# Fitting a minibinder to an actinomycete toxin

The surface this binder covers on its target, a toxin from Actinomycetes, is built from a helix, a short stretch of strand and the loops nearby. It offers hydrophobic side chains such as valine, leucine and isoleucine, along with polar serines, threonines and lysines.

The target sequence, which may be one domain of the toxin: MPIITMTQDVPAPQEKVWATLSDTSTFEKWHALHAGWEEMPPSELEVGSTMVEKIKIASITDTIEFRVEALRPPRELVLVGSGSTGSKIRLKMQCDGRGSGSTVTLDLEVTSPLLFGVVGKALQGTFKKKLTATLDGLAAYLEAN

The starting minibinder, 63 residues long: MVQRHRHGPFPLIIIPFKKGISRFFLFYIPNPDDSDNIRALQWDAPSSEIDRQIETYERVARQ

Predicted starting complex, target first:
């Protein structure tokens, strides 16, 4: 699957956006792919921190063992993970201050035995919809909190 | 190891999951006008049952 990049402005200063992106306990409130924690990470993340997250898309749930690959407060977090069925996922989350708000960018790269042919193309479309929903959810969460 | 079966519009994909257990995915699109809304029925079964599961799928898919 090609890397999917989604960018959106959110109505919060960079520090507030970063506090939310790096607080994994908030994921259930805004992260549209998040379907629960099997093992939460430490409250303070560092490179090499691990976690076990349930990810759901297209009525498919998989348990992904993630590791923090990069952490550059207040602007960048990179998670890399492996699923139970040979899936691999890399998620990069970036936020940059822009005036009184911020610009948030999500880069998603997925490899999986399921990403072939017509099924793979349809799943790519579904991933794009989920990233859009995630950025919309993040903006809404930041407005309410 | 990964098996892909297509005898109609509903592909069946079988992936090793745990020792002796395989995971099955039957893909479908509930609304043909929205092909990006793909869904899957997902279930697990003993790997010893793979041939039986494929025979059932092939029989149903030919109707």
């Amino acid at each position: 699957m090609p890397i999917i990049t989604m960018t959106q402005d959110v109505p919060a200063p960079q520090e507030k956006v970063w506090a939310t992106l790096s607080d994994t306990s908030t994921f259930e409130k805004w992260h549209a792919l998040h379907a629960g924690w099997e093992e939460m990470p430490p409250s303070e993340l560092e490179v090499g921190s691990t976690m076990v997250e349930k990810i759901k898309i297209a009525s498919i749930t998989d348990t992904i063992e993630f590791r923090v690959e990069a952490l550059r407060p207040p602007r960048e977090l990179v998670l890399v993970g492996s699923g139970s069925t040979g899936s691999k996922i890399r998620l990069k989350m970036q936020c940059d201050g822009r005036g009184s708000g911020s610009t948030v960018t999500l880069d998603l790269e997925v490899t999986s035995p399921l990403l072939f042919g017509v099924v793979g193309k349809a799943l790519q479309g579904t991933f794009k919809k989920k990233l859009t929903a995630t950025l919309d959810g993040l903006a809404a969460y930041l407005e309410a909190n | 190891m990964v098996q892909r079966h297509r005898h109609g519009p509903f592909p069946l994909i079988i992936i090793p999951f745990k020792k002796g257990i395989s995971r099955f995915f039957l893909f479908y699109i509930p609304n043909p006008d929205d092909s990006d809304n793909i869904r899957a029925l997902q279930w697990d079964a003993p790997s010893s049952e793979i041939d039986r599961q494929i025979e059932t799928y092939e029989r149903v898919a030919r109707q």

All structures and shifts in binding described here are computed predictions, and none has been checked by experiment. Every residue mentioned with a number below 50 belongs to the binder, and the rest belong to the target.

At the start, the binder's second and third strands lay P11, I13, I15, F25 and F27 against a patch that includes target I60, L114 and V119. The following loop reaches the target helix, and the fourth strand runs beside target A58 to I60. Each trial modifies the best design so far and is compared with it.

## The face against the target helix

Trial 1 makes the loop change N37→L, which is predicted to be strongly deleterious. N37 only grazes target K129, yet the leucine variant cannot be placed reliably on the target. So faint a contact does not explain the result; the loop may depend on asparagine for its shape. The starting design stays.

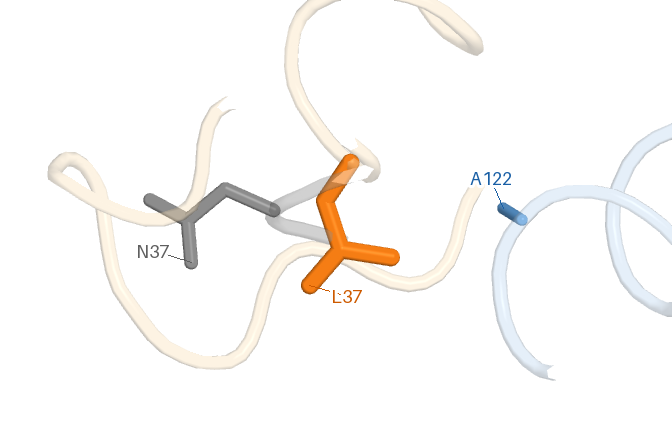
N37→L near target A122, overlaid on the earlier pose, with the old side chain gray, the new one orange and the target residue blue. Throughout, dashed lines are the polar contacts of just the one model drawn; only those that persist from model to model count as bonds in the text.

Trial 2 makes P11→F in the second strand and is predicted to be beneficial. Proline touches target V119, while the phenyl ring covers both V118 and V119. Elsewhere, binder I13 gains V119 and I29 gains V119 and A122, although I38 leaves V119 and the D34–K129 salt bridge and D36–T126 hydrogen bond disappear. Broader hydrophobic burial plausibly outweighs those losses. F11 is carried forward.

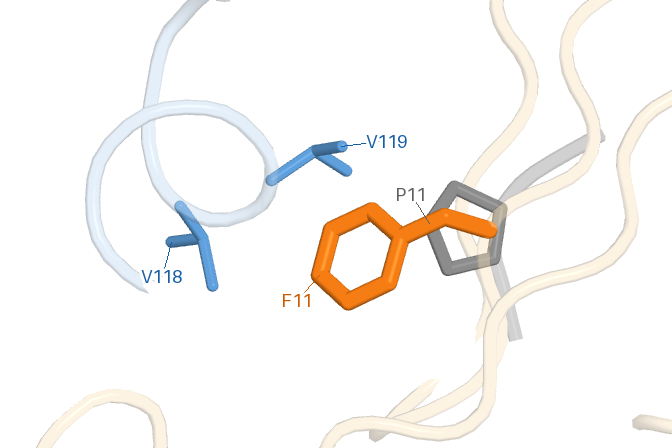
P11→F beside target V118 and V119.

Trial 3 combines P32→E, D33→N, W43→F and E49→D, and the set is predicted to be beneficial. In the loop, E32 keeps proline's contact with target V118, lies against K121 and takes over the salt bridge that D33 made to that lysine. N33 now hydrogen-bonds to it. Positions 43 and 49 have no lasting target contact before or after. Giving K121 two partners is a plausible explanation, but no change is isolated. All four are carried forward.

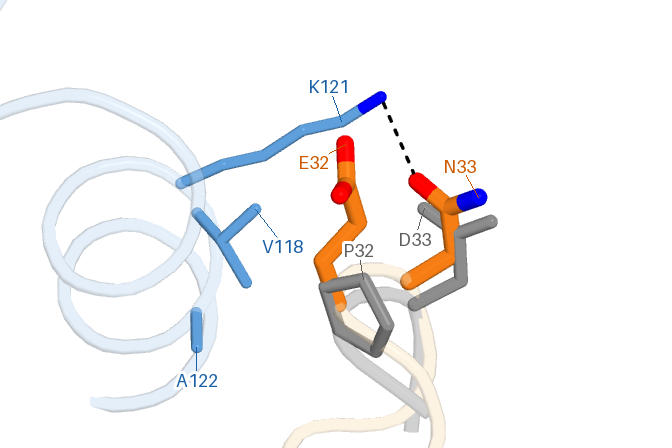
P32→E and D33→N with target V118, K121 and A122.

## Around the edges of the sheet

Trial 4 brings together R23→F, N33→Q, S35→H and A40→L, with a strongly deleterious predicted effect. Beforehand, R23 rests on target T85, N33 bonds to K121, and A40 sits on I60. S35 lies against G125 and T126 while hydrogen-bonding to K129. The variant has no dependable binding pose. Crowding at the two small residues is possible, but the blame cannot be assigned.

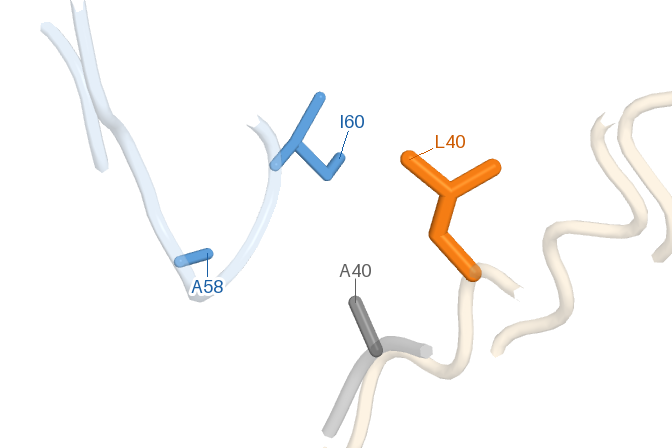
A40→L superimposed on the earlier pose, beside target A58 and I60.

In trial 5, S47→A in the binder's helix is predicted to be neutral. Neither side chain makes steady contact with the target, so removing the hydroxyl presumably costs the interface nothing. The best design so far keeps S47.

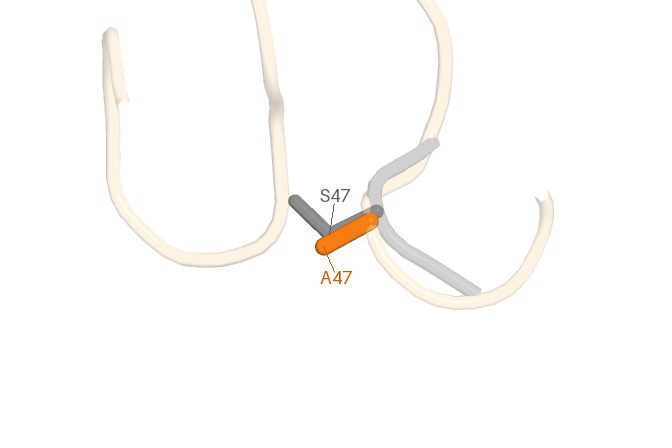
S47→A, with no target residue near enough to draw.

Trial 6 makes V2→A, F11→W, S35→N and I38→V. Together they are predicted to be highly deleterious. The original residues touch target P113 (V2), V118 and V119 (F11), G125, T126 and K129 (S35), and A122 (I38). Two side chains shrink and two grow, which could leave both gaps and clashes, but no trustworthy complex emerges to show what happens.

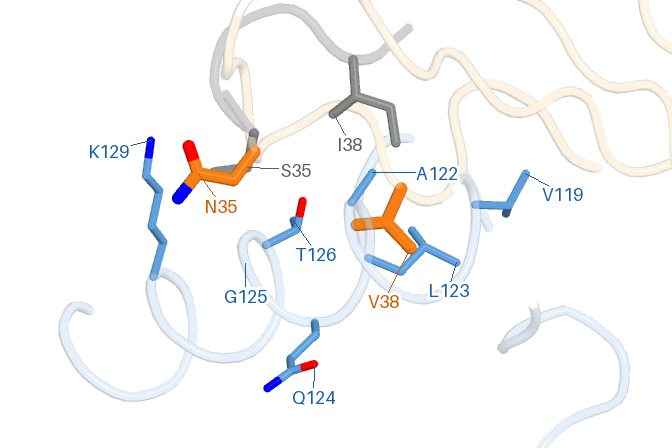
S35→N and I38→V overlaid on the earlier pose, near target A122, G125, T126 and K129.

For trial 7, R23→Q in the third strand, the prediction is neutral. Glutamine leans on target T85 as arginine does, and binder Q42 picks up a contact with I60. The positive charge appears unnecessary here. With no gain, R23 stays.

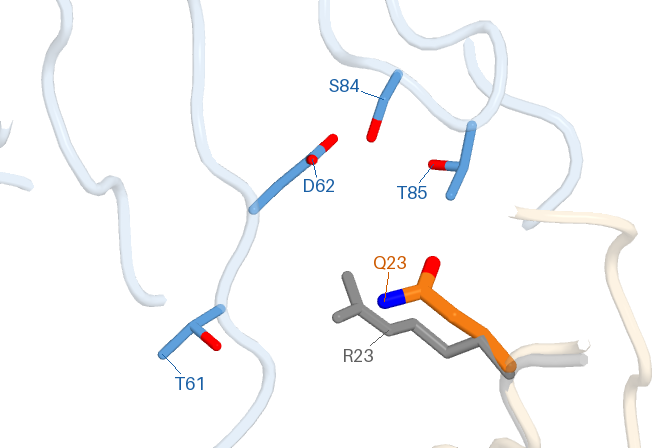
R23→Q among target T61, D62, S84 and T85.

## The second strand and its partners

Trial 8, F17→I, is also predicted to be neutral. Isoleucine retains the ring's contacts with target S84 and T85, while binder R23 loses T85 and Q42 gains I60. This small, polar target loop seems not to require an aromatic partner. The change is not kept.

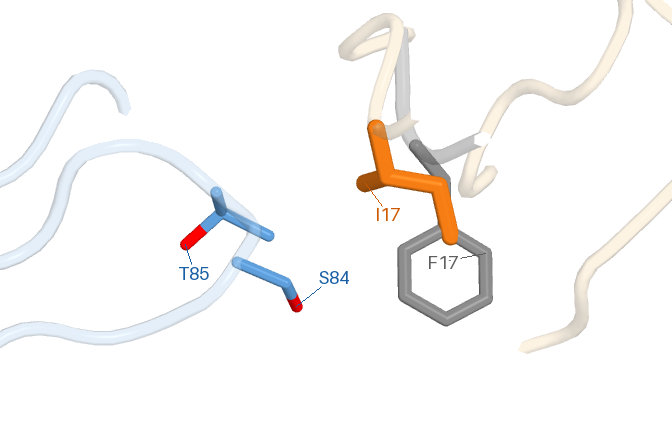
F17→I against target S84 and T85.

Trial 9 makes F11→L, predicted to be strongly deleterious. The ring spans target V118 and V119, whereas with leucine the binder's placement becomes uncertain. Hydrophobicity alone is apparently not enough. Since the starting proline also supports a bound pose, shape may matter more than size, with a flat ring fitting the valines better than a branched chain. F11 remains.

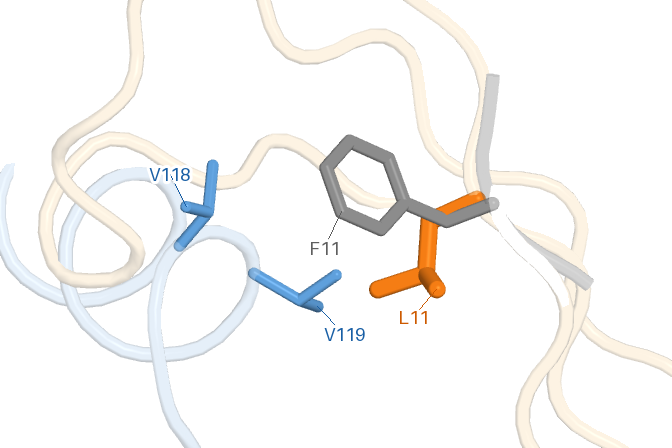
F11→L laid over the earlier pose at target V118 and V119.

In trial 10, F17→K has a neutral predicted effect. Lysine still lies against target S84 and T85, perhaps using its methylene groups while its charge stays in water. Aromatic, branched and charged residues thus fare alike, suggesting a partly exposed site. F17 is retained.

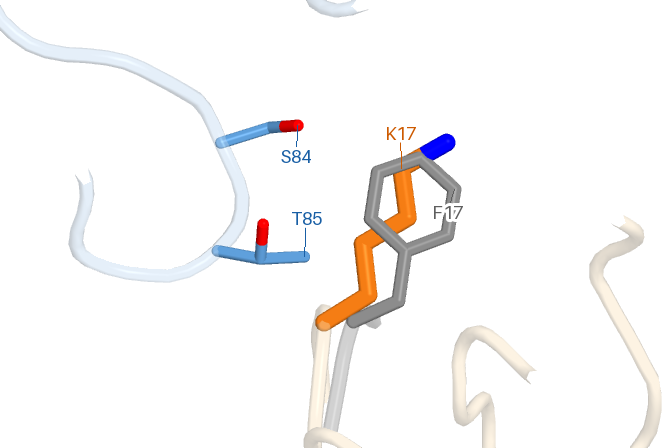
F17→K next to target S84 and T85.

## The long loop and the strands that flank it

Trial 11 introduces S35→I and is predicted to be severely deleterious. Serine nestles against target G125 and T126 and hydrogen-bonds to K129; the variant finds no convincing position on the target. Isoleucine has no hydroxyl for that bond, and it is probably too bulky where a glycine lets the loop approach the helix closely.

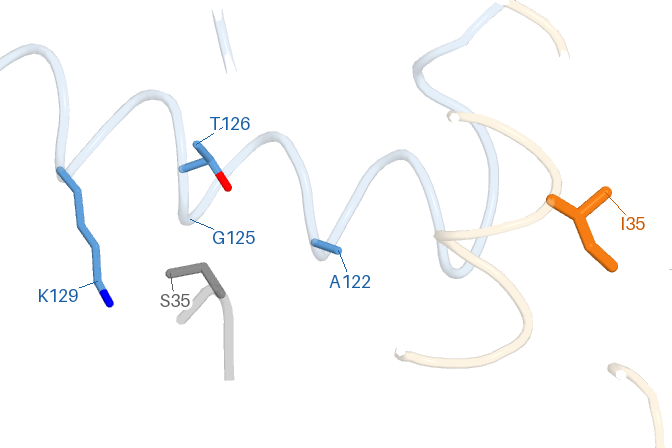
S35→I overlaid on the earlier pose, with target A122, G125, T126 and K129.

Trial 12 makes E32→T, and the prediction is again strongly deleterious. Glutamate touches target V118 and forms a salt bridge with K121, while the shorter, uncharged threonine holds no stable contact. The N33–K121 and S35–K129 hydrogen bonds also vanish, as does the F17–T85 contact. E32 may therefore help seat the whole loop.

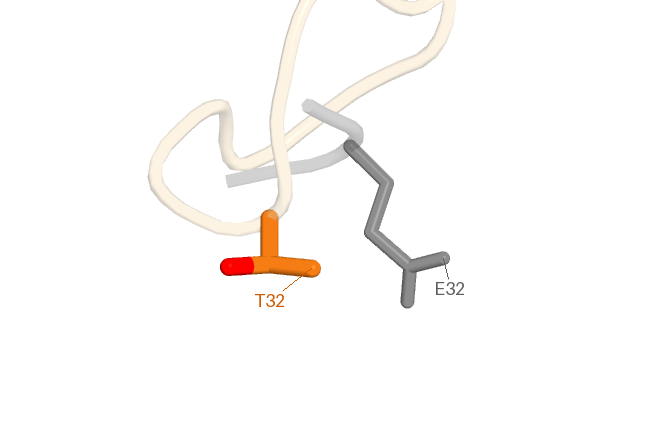
E32→T with the old binder laid onto the new pose and no target residue close enough to draw.

Trial 13 combines R4→P, F11→Y, E32→I and Q42→A, a set predicted to be highly deleterious. Y11 still covers target V118 and V119, and I32 touches V118, K121 and A122, but the salt bridge is gone. P4 gives up arginine's hydrogen bond to the P113 backbone and its contact with F116, and A42 loses the bonds to T61. Binder N33 and S35 also lose their bonds to the lysines. Packing seemingly cannot replace so much polar bonding, though each change's share is unknown.

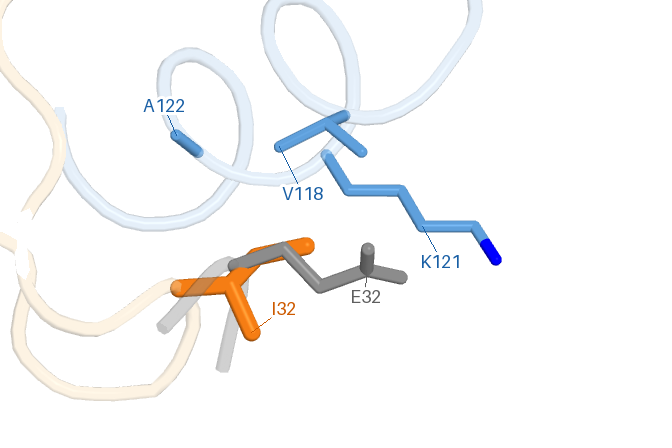
E32→I beside target V118, K121 and A122.

In trial 14, A40→K in the fourth strand is predicted to be strongly deleterious. Alanine's methyl group sits on target I60, and the lysine variant yields no reliable complex. Limited room would account for this and is consistent with the leucine variant in trial 4. Burying a charge could add to the cost.

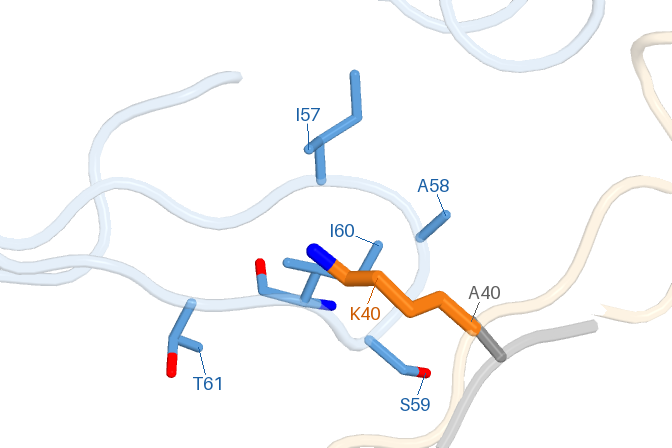
A40→K superimposed on the earlier pose, alongside target I57 to T61.

Trial 15 makes S35→N alone, with a severely deleterious predicted result. Serine's fit against target G125, T126 and K129 gives way to an uncertain pose. Asparagine can form hydrogen bonds, so polarity appears insufficient, and excess size is the simplest reading of asparagine, isoleucine and histidine here. This change could by itself account for trial 6, without clearing the other three.

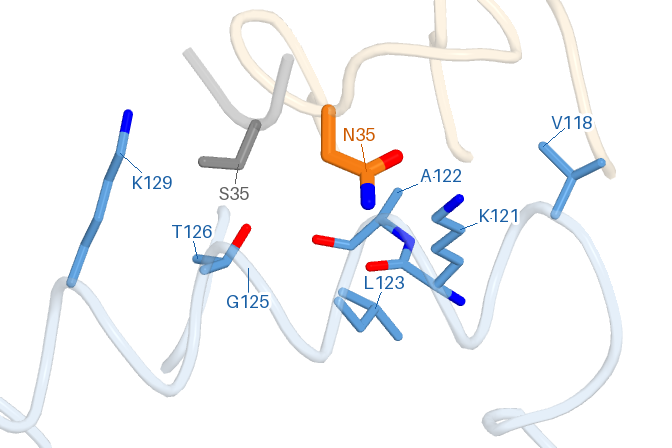
S35→N laid over the earlier pose, near target A122, G125, T126 and K129.

Trial 16, F27→E in the third strand, is predicted to be strongly deleterious. F27 contacts target I60, L114, V119 and L123, linking strand, loop and helix. With glutamate, no binding arrangement is well supported. The likely cause is that a carboxylate must shed water to enter this hydrophobic patch and finds no polar partner there.

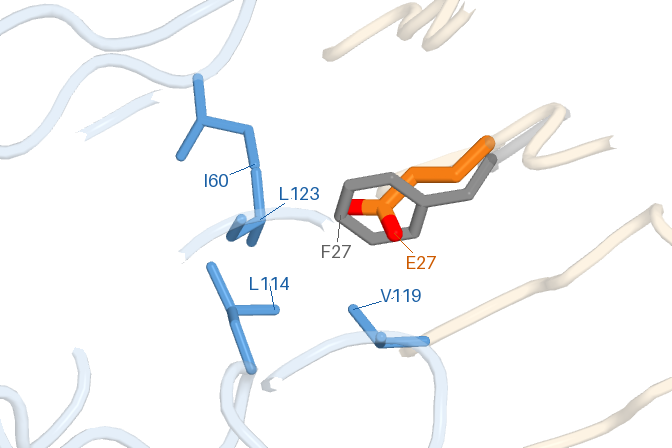
F27→E among target I60, L114, V119 and L123.

Trial 17 makes the loop change D36→E, predicted to be highly deleterious. In the best design so far, D36 forms a salt bridge with target K129. Glutamate keeps the charge and adds just one methylene, yet the variant cannot be positioned with confidence. The contacts do not reveal why; reach or loop geometry may matter.

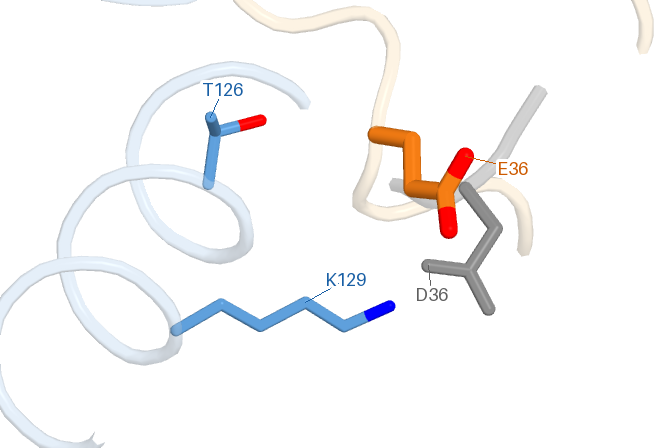
D36→E overlaid on the earlier pose, with target T126 and K129.

## The sheet near target I60

In trial 18, Q42→L is predicted to be deleterious. Glutamine hydrogen-bonds to both the backbone and the side chain of target T61, while leucine merely brushes I60 and T61. A glancing hydrophobic contact seems a poor exchange for those bonds, and Q42 stays.

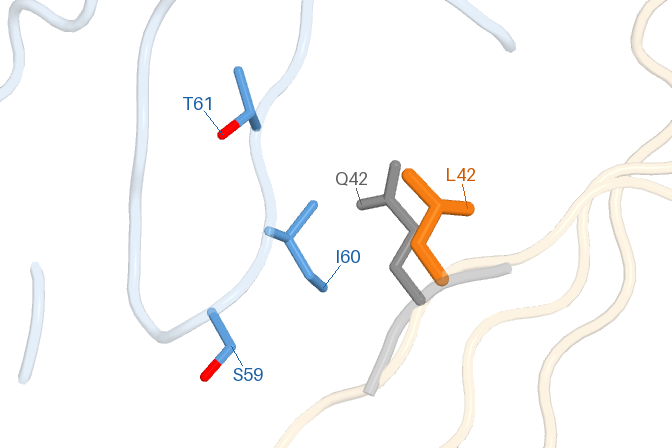
Q42→L beside target S59, I60 and T61.

Trial 19 makes F17→Y, F25→N, F27→H and I38→T, together predicted to be strongly deleterious. Before the changes, F25 and F27 share target I60 and L114, F27 also reaches V119 and L123, I38 touches A122, and F17 meets S84 and T85. All four become more polar, and no credible pose remains. Position 17's earlier tolerance casts suspicion on the other three, but none is singled out.

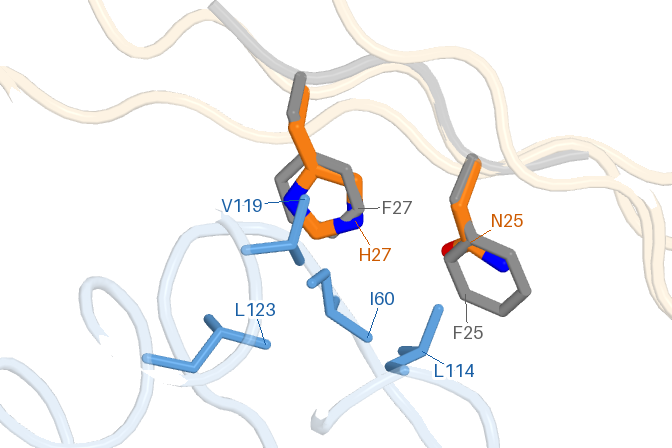
F27→H and F25→N superimposed on the earlier pose, with target I60, L114, V119 and L123.

## The interface as a whole

The best design overall comes from trial 3 and carries P11→F, P32→E, D33→N, W43→F and E49→D. Relative to the start, these changes are together predicted to be strongly beneficial, and the interface is modelled with confidence.

Its sequence: MVQRHRHGPFFLIIIPFKKGISRFFLFYIPNENDSDNIRALQFDAPSSDIDRQIETYERVARQ

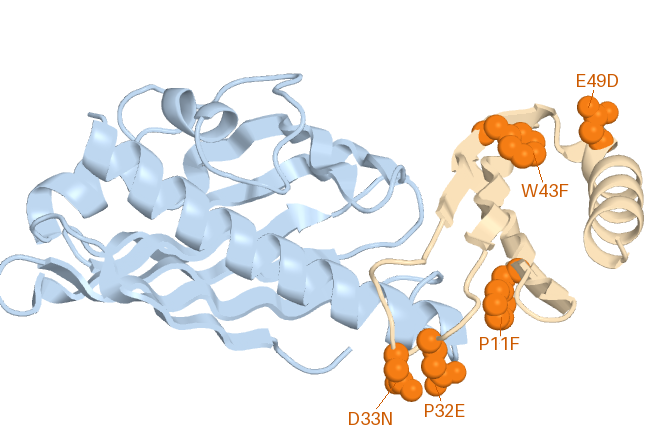
The final complex, with the target pale blue, the binder pale orange and side chains that differ from the start as orange spheres.

Against this target, the predictions favor a hydrophobic sheet face. Binder I13, I15, F25 and F27 cover the patch around target I60, L114, V119 and L123, and a phenylalanine at 11 covers V118 and V119. Around that center they favor closely fitted polar partners: E32 and N33 for target K121, S35 and D36 for K129, and Q42 for T61, with R4 bonding to the P113 backbone. Positions 17, 23 and 47 tolerate the substitutions tried.

The predictions argue against a charge at 27, larger side chains at 35 or 40, leucine at 11, and losing the acid at 32 or the amide at 42. They also favor keeping D36 and N37, since in this loop even a conservative change, or one at a residue with little target contact, can carry a large predicted cost.